# Mutating a nanobody against SdhE

The target is the bacterial FAD assembly factor SdhE: MEHDLIVNHLTKLHWACRRGMLELDVLLGNFLKEAYPGLPVEEKKIFVELLECADTDLFAWLLGQEKPAEGKFAKITEAIRCHAQSRVQL

The starting binder is a nanobody: QVQLQESGGGLVQAGGSLRVSCAASGRLSRFLAVAWFRQAPGKEREFLAAMLLNVFTVYGDSVRGRFTISRDYAKNSVDLQLDGLRPEDTAVYYCAASRSAADYDSPEEYDYWGQGTQVTVSS

Predicted starting complex, target first:
């Protein structure tokens, strides 16, 4: 039951991470593969909600200089940025 | 090369508190998981807590509510506050780091380990 739900959500999440913009696709796809499985359940839900935001917002928050207007996205966007930084250092 | 250094262990009476700290030779943000484990003589390493992606905290069931993991930016460390200590908490406390946040409670997922700091709780 829980195993089946996790597998189905990952498949749907893979498609949701494909935004049609290379930088976002790589950033979100790498996070989904490498970091998302270990997130607490509440934070996984927030990531799913984050993927419902517009591409321009996601670009500004994850690749640009803006912070999310909604406080609930503050930790998850920082986590995604942290993951991206860990891949490029060394 | 990355090296982890634990500090803050010692002898404390039952019911007491200690704070153990984990510092790295480089930036801790290089790691997706920084965790605390402990090992008592004759036992396997036990997961206590982890800081994931610099912002999320997770706890082992046996220590939930008594131990608190936090980031200390001034010391550039990940600390574990040990409250309500009992003699059975006596162990060597280890800091570990991983470039993966998956399976954060499994010692096998951690490639970087400190030398450990002894915590001894007397009755």
């Amino acid at each position: 039951m829980e195993h089946d739900l996790i597998v189905n959500h990952l498949t749907k999440l893979h498609w949701a991470c494909r935004r049609g913009m290379l930088e976002l696709d790589v950033l979100l796809g790498n996070f989904l593969k490498e970091a998302y499985p270990g997130l607490p359940v509440e934070e996984k839900k927030i990531f799913v909600e984050l993927l419902e935001c517009a591409d321009t917002d996601l670009f500004a928050w994850l690749l640009g200089q803006e912070k999310p207007a909604e406080g609930k996205f503050a930790k998850i966007t920082e986590a995604i940025r942290c993951h991206a930084q860990s891949r490029v250092q060394l | 090369q990355v090296q982890l250094q634990e500090s803050g262990g010692g002898l404390v009476q039952a019911g007491g508190s200690l704070r153990v700290s984990c510092a790295a030779s480089g930036r801790l943000s290089r790691f997706l998981a920084v965790a605390w484990f402990r090992q008592a003589p004759g036992k396997e390493r036990e997961f206590l807590a982890a800081m994931l992606l610099n912002v999320f905290t997770v706890y082992g069931d046996s220590v939930r509510g008594r131990f608190t993991i936090s980031r200390d930016y001034a010391k550039n460390s990940v600390d574990l506050q040990l409250d309500g200590l009992r003699p059975e908490d006596t162990a060597v406390y280890y800091c570990a780091a991983s470039r993966s946040a998956a399976d954060y409670d499994s010692p096998e997922e951690y490639d970087y380990w400190g030398q450990g700091t002894q915590v001894t709780v007397s009755s």

The site is mostly helical. Initially, binder L32 in CDR1 rests on target H83. In CDR2, binder L53, V55, F56 and V58 cover a patch that includes target F31, A35, L39, P40, K75 and A79. Numbering is sequential along each chain and follows no antibody scheme.

All structures and binding changes here are computed, and none is confirmed by measurement. Each mutant is compared with the working design, the best so far.

## R30D+Y104L

Does R30D+Y104L help or hurt?

It is predicted to hurt. Binder R30 grazes target S86, Q89 and L90, and binder Y104 grazes target G38. The mutant reverses a charge and removes an aromatic ring, but has no reliable pose, so neither mutation can be singled out.

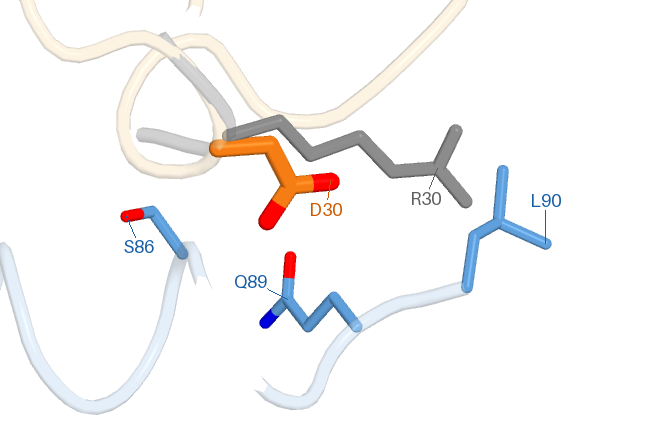
R30D overlaid on the earlier pose near target S86, Q89 and L90, with the old side chain gray, the new one orange and target residues blue. In every panel, a dashed line is a polar contact in that particular model; the text goes by what most predictions agree on, which may be fewer bonds.

## L32Y

I only have budget for mutants that improve binding. Does L32Y qualify?

It qualifies: predicted binding rises greatly, and this becomes the working design. Where leucine lies against target H83, tyrosine packs against target A35 and G38 and hydrogen-bonds to the backbone of A35, G38 and L39. Binder L52 also gains contact with target P40. Glycine leaves the backbone accessible, which probably suits a flat ring tipped with a hydroxyl.

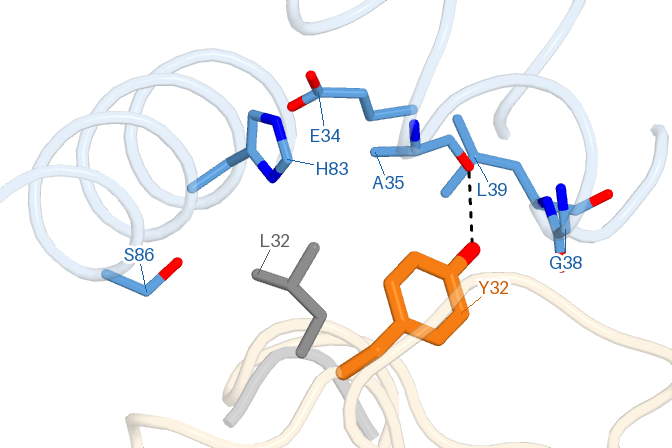
L32Y with target A35, G38, L39 and H83.

## F56I

If the working design acquires F56I, which way does binding move?

Sharply downward, in the prediction. Binder F56 lies against target L39, E43, K75, I76 and A79, whereas the mutant cannot be placed with confidence. In this background, the smaller, branched isoleucine apparently fails to make up for the ring's broad contact.

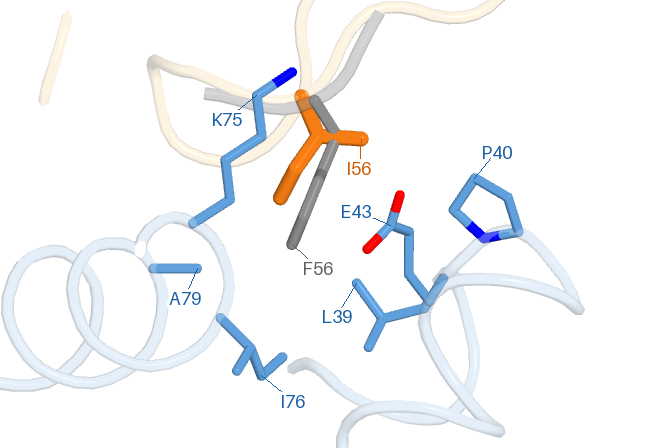
F56I overlaid on the earlier pose near target L39, E43, K75 and I76.

## Y32R+Y104V

Can Y32R+Y104V be regarded as beneficial?

No, it is predicted to be highly detrimental, and its pose is uncertain. Arginine can donate hydrogen bonds, but may be too flexible to reproduce the fit of binder Y32 on target A35 and G38. Shortening binder Y104, also near G38, could contribute.

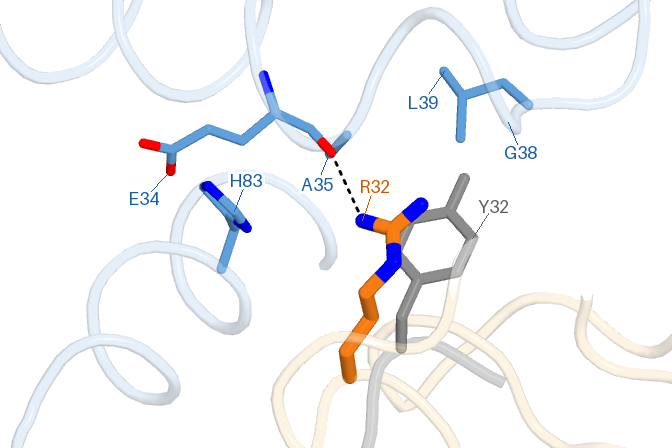
Y32R with target E34, A35, G38 and L39.

## V55Y

True or false: V55Y boosts affinity?

False; computed affinity falls steeply. Binder V55 sits against target K75, E78 and A79, on one face of a helix. Tyrosine may be too bulky there, though no dependable pose is available to confirm a clash.

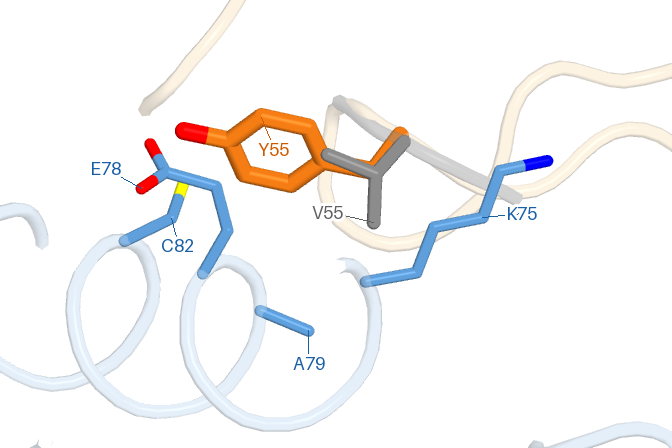
V55Y overlaid on the earlier pose near target K75, E78, A79 and C82.

## A102G

Does A102G help or hurt?

It helps predicted binding and joins L32Y in the working design. This CDR3 position only brushes target G38 before and after, so contacts do not explain the gain. Glycine may let the loop settle more comfortably.

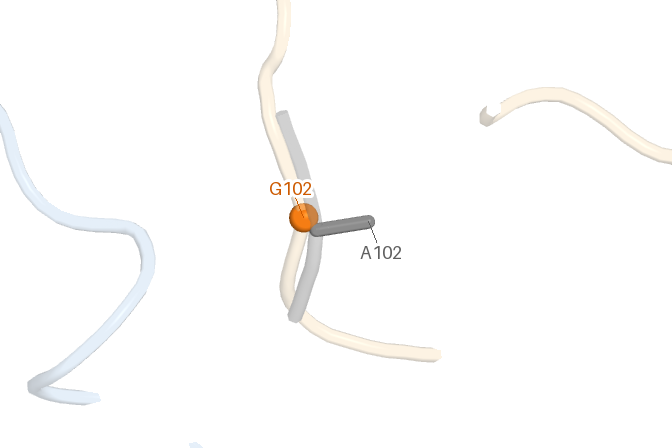
A close view of A102G in the binder.

## Y32E

Does Y32E earn a place in a budget reserved for improvements?

It doesn't; modelled binding drops heavily, with no clear pose. In the working design, binder Y32 covers target A35 and G38 and hydrogen-bonds to the A35 backbone. Charged glutamate has no ring and cannot donate to a backbone carbonyl, which plausibly explains the loss.

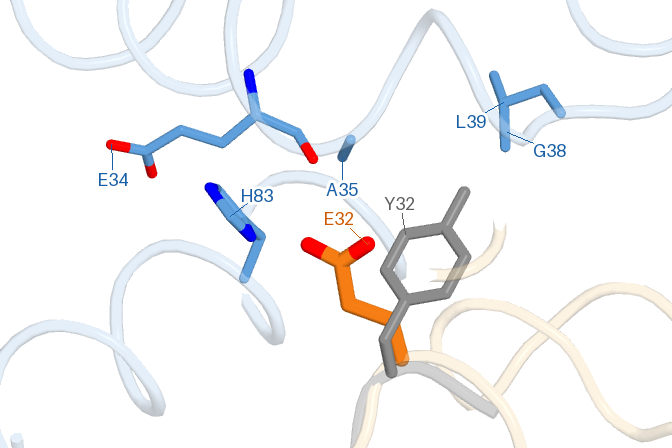
Y32E overlaid on the earlier pose near target E34, A35 and G38.

## Y32L+G102W

Suppose the working design gains Y32L+G102W. Where does binding go?

Far downward, by prediction, and the placement becomes unreliable. Restoring leucine removes the hydroxyl available to target A35, while tryptophan adds considerable bulk near target G38. The earlier L32Y result implicates the reversion, but tryptophan's share is unknown.

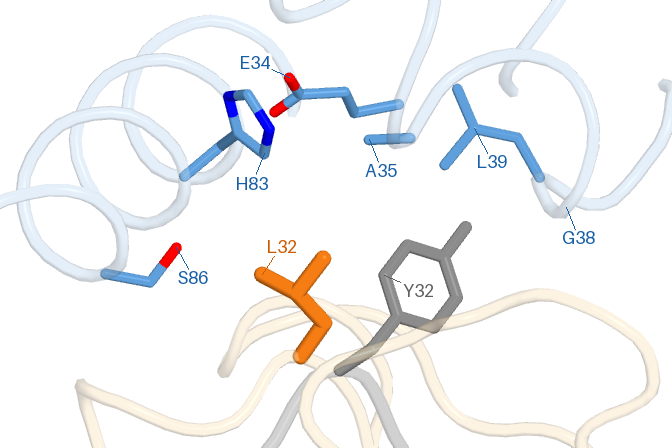
Y32L with target A35, G38, L39 and H83.

## G102S+Y104L

Is G102S+Y104L beneficial for engaging the target?

No, the computed effect is strongly detrimental. Binder G102 and Y104 both skim target G38, and Y104 also skims target P40. Neither replacement keeps a steady contact, and binder L53 loses its packing against target A35. Changes in CDR3 thus seem able to disturb how CDR2 sits.

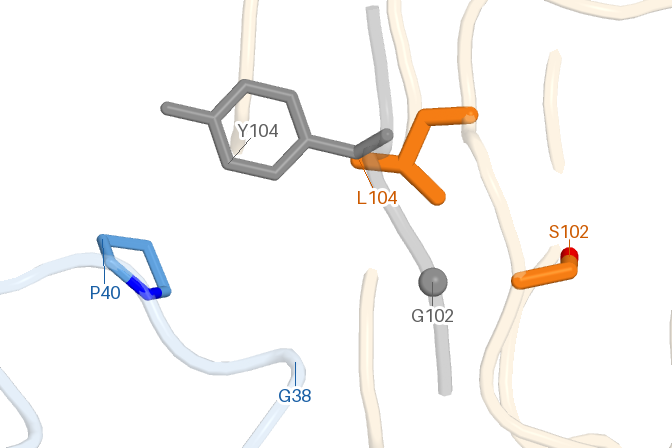
G102S+Y104L with target G38 and P40.

## L53F+Y104G

True or false: L53F+Y104G raises affinity?

False; predicted affinity is much lower, without a trustworthy pose. Binder L53 fits among target F31, A35 and A79, where phenylalanine may be too large. Glycine at binder position 104 also removes the side chain near target G38 and P40. Either could be responsible.

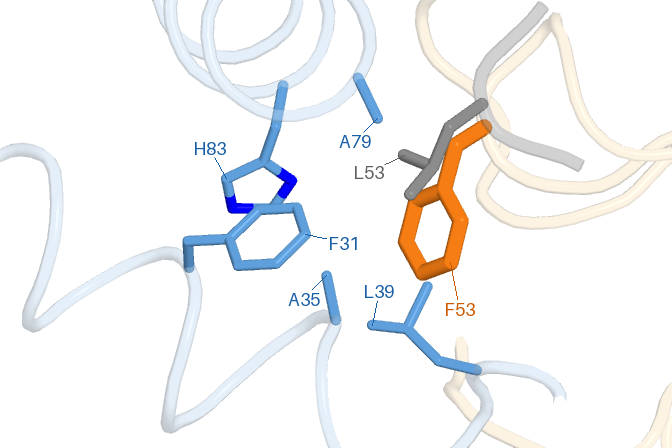
L53F with target F31, A35 and A79.

## S29T+F56A

Does S29T+F56A help or hurt?

It hurts badly in the model, which finds no convincing pose. Threonine is a modest change to binder S29, at the fringe of target C82 and S86. Alanine strips away the ring lying against target L39, K75 and I76, making it the likelier cause, though the pair does not isolate it.

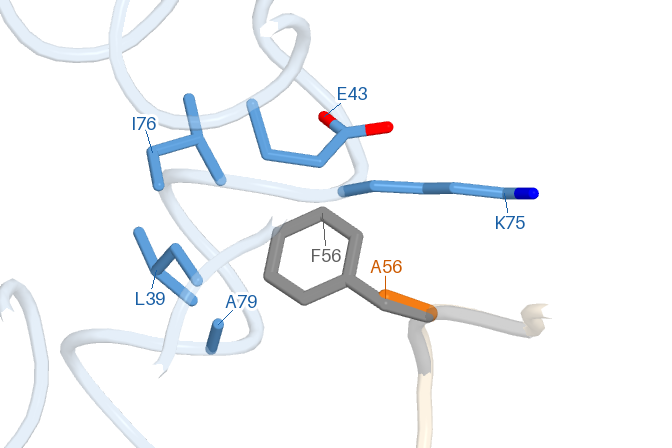
F56A overlaid on the earlier pose near target L39, K75 and I76.

## S29I+F56E

If I can only pay for better binders, does S29I+F56E qualify?

It doesn't; expected binding is far weaker and the pose is unresolved. Glutamate would bring a negative charge near target E43 and the nonpolar L39 and I76, a probable mismatch. The effect of isoleucine near target C82 and S86 cannot be separated out.

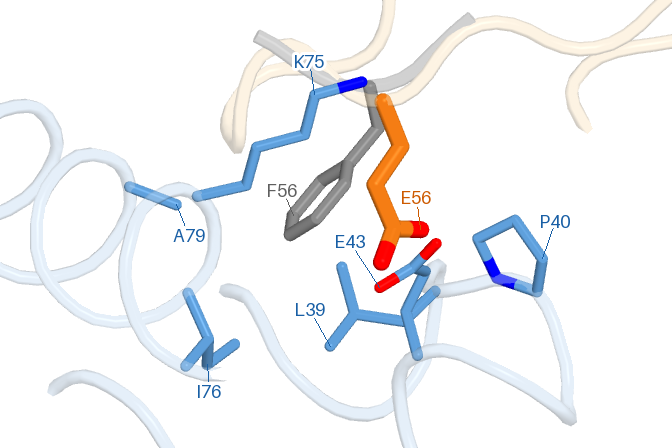
F56E overlaid on the earlier pose near target L39, E43 and I76.

## S29D

With S29D added, which direction does binding move?

Probably nowhere; the prediction is about flat, so the binder keeps S29. Serine and aspartate both make only glancing contact with target C82 and S86, suggesting an edge position with room for a small charged residue.

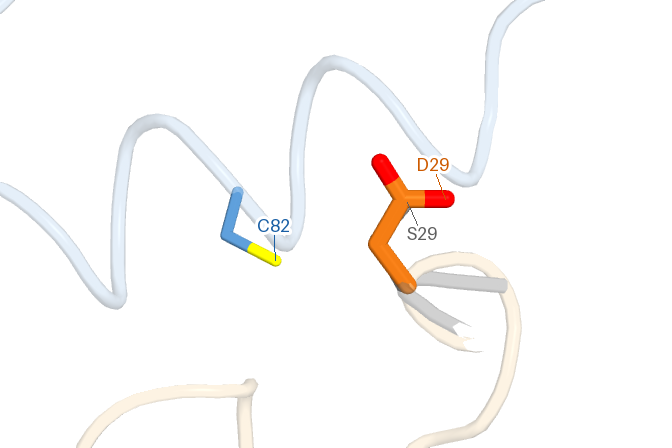
S29D with target C82.

## A101K

Can A101K be counted as beneficial?

No, it is predicted to be very detrimental. Binder A101 lightly touches target E34, A35 and G38. Lysine could in principle pair with E34, but the mutant has no settled pose. A long side chain may simply not fit so close to the helix.

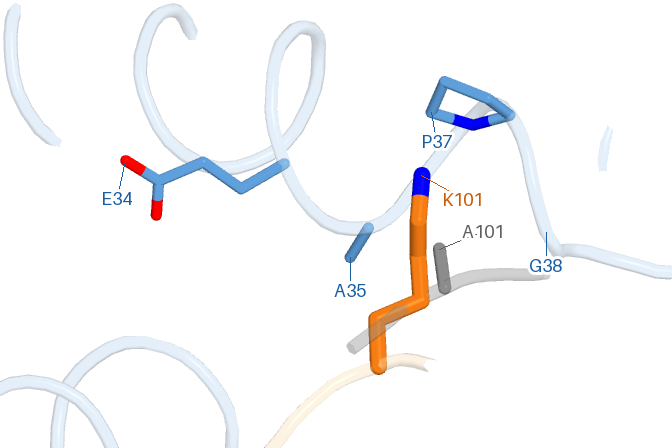
A101K with target E34, A35, P37 and G38.

## R27T

True or false: R27T increases affinity?

False; computed affinity stays about level, and the binder keeps R27. Arginine hydrogen-bonds to target Q89, while threonine makes no lasting contact. That bond seems to be worth little, perhaps because water competes for it.

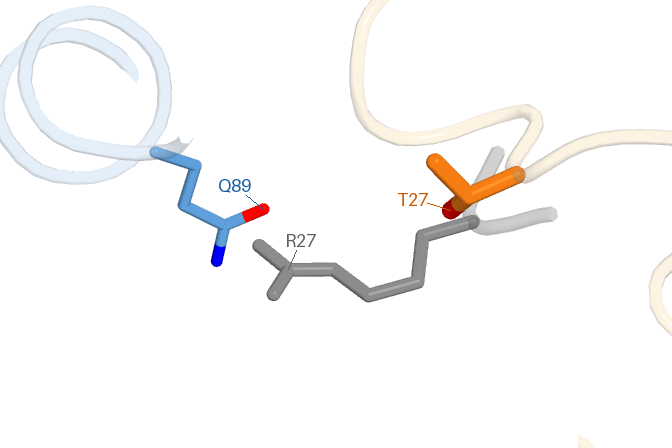
R27T with target Q89.

## F56I+T57E

Does F56I+T57E help or hurt?

It helps, by prediction, and both mutations enter the working design. Binder I56 rests on target P40 and E43, giving up the ring's packing against L39, K75, I76 and A79. Binder T57 has no steady contact, whereas E57 just reaches target K75, suggesting a charge attraction. Binder R30 gains a hydrogen bond to the backbone of target Q89, and binder Y104 takes over from L52 in packing against target P40.

Since F56I alone fares much worse, its effect evidently depends on context. T57E may compensate, but A102G is also present now, so glutamate cannot take sole credit.

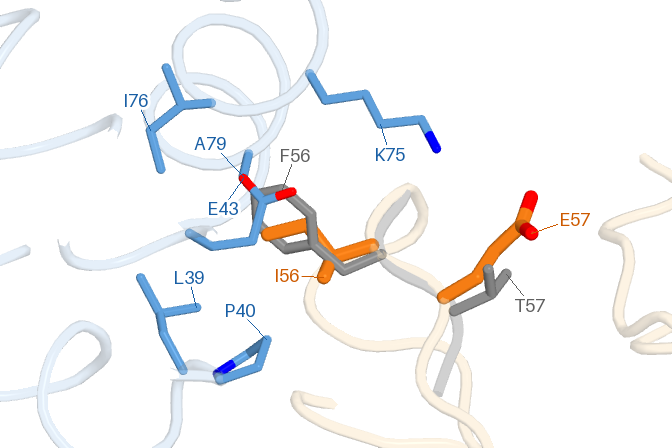
F56I+T57E with target P40, E43 and K75.

## S29R+I56P

On a budget limited to binding gains, does S29R+I56P qualify?

It doesn't; predicted binding falls a long way, and the nanobody sits differently. Binder position 56 leaves target P40 and E43 for L22 and V26. Binder position 29 trades a faint contact with target S86 for a backbone-to-backbone hydrogen bond with L90, which does not involve arginine's side chain. Proline may distort CDR2, though neither mutation is tested alone.

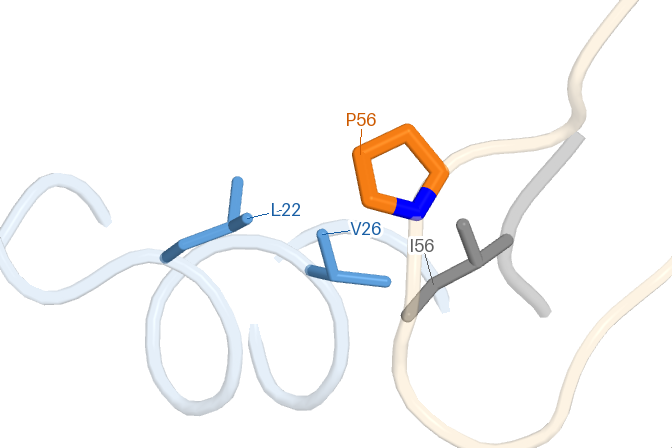
I56P near target L22 and V26, with the old binder overlaid on the new pose.

## L32Y+F56I+T57E+A102G

Which design is best overall?

The one carrying these mutations, which has a confidently modelled interface and is predicted to bind far better than the start: QVQLQESGGGLVQAGGSLRVSCAASGRLSRFYAVAWFRQAPGKEREFLAAMLLNVIEVYGDSVRGRFTISRDYAKNSVDLQLDGLRPEDTAVYYCAASRSAGDYDSPEEYDYWGQGTQVTVSS

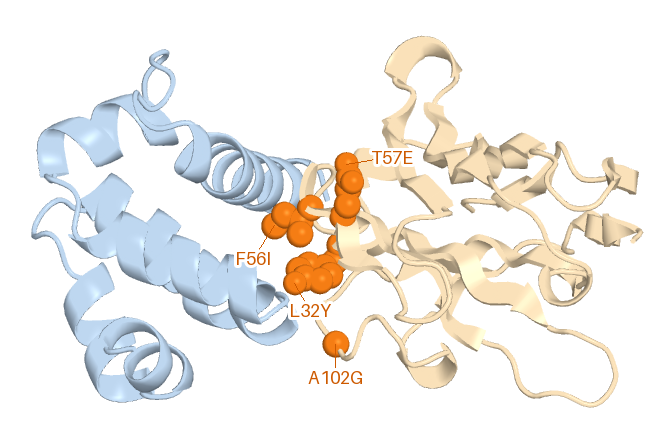
The final complex, with the target pale blue, the binder pale orange and side chains that differ from the start as orange spheres.

What does SdhE want from a binder?

The predictions most clearly favor tyrosine at binder position 32, covering target A35 and G38 and hydrogen-bonding to the backbone. They also favor moderately sized nonpolar side chains in CDR2: L53 against target F31, A35 and A79, V55 against target K75, E78 and A79, and V58 against target P40. Binder position 56 suits phenylalanine, or isoleucine in the company of E57 and G102.

In CDR3, they favor small residues at 101 and 102. Binder Y104 seems worth keeping against target P40, although it is never mutated alone. Binder positions 27 and 29 tolerate the single mutations tried, without gain.

The predictions argue against charged replacements for binder Y32 and added bulk at 55 or 101. With less certainty, because the evidence comes from paired mutations, they also disfavor alanine, glutamate or proline at 56.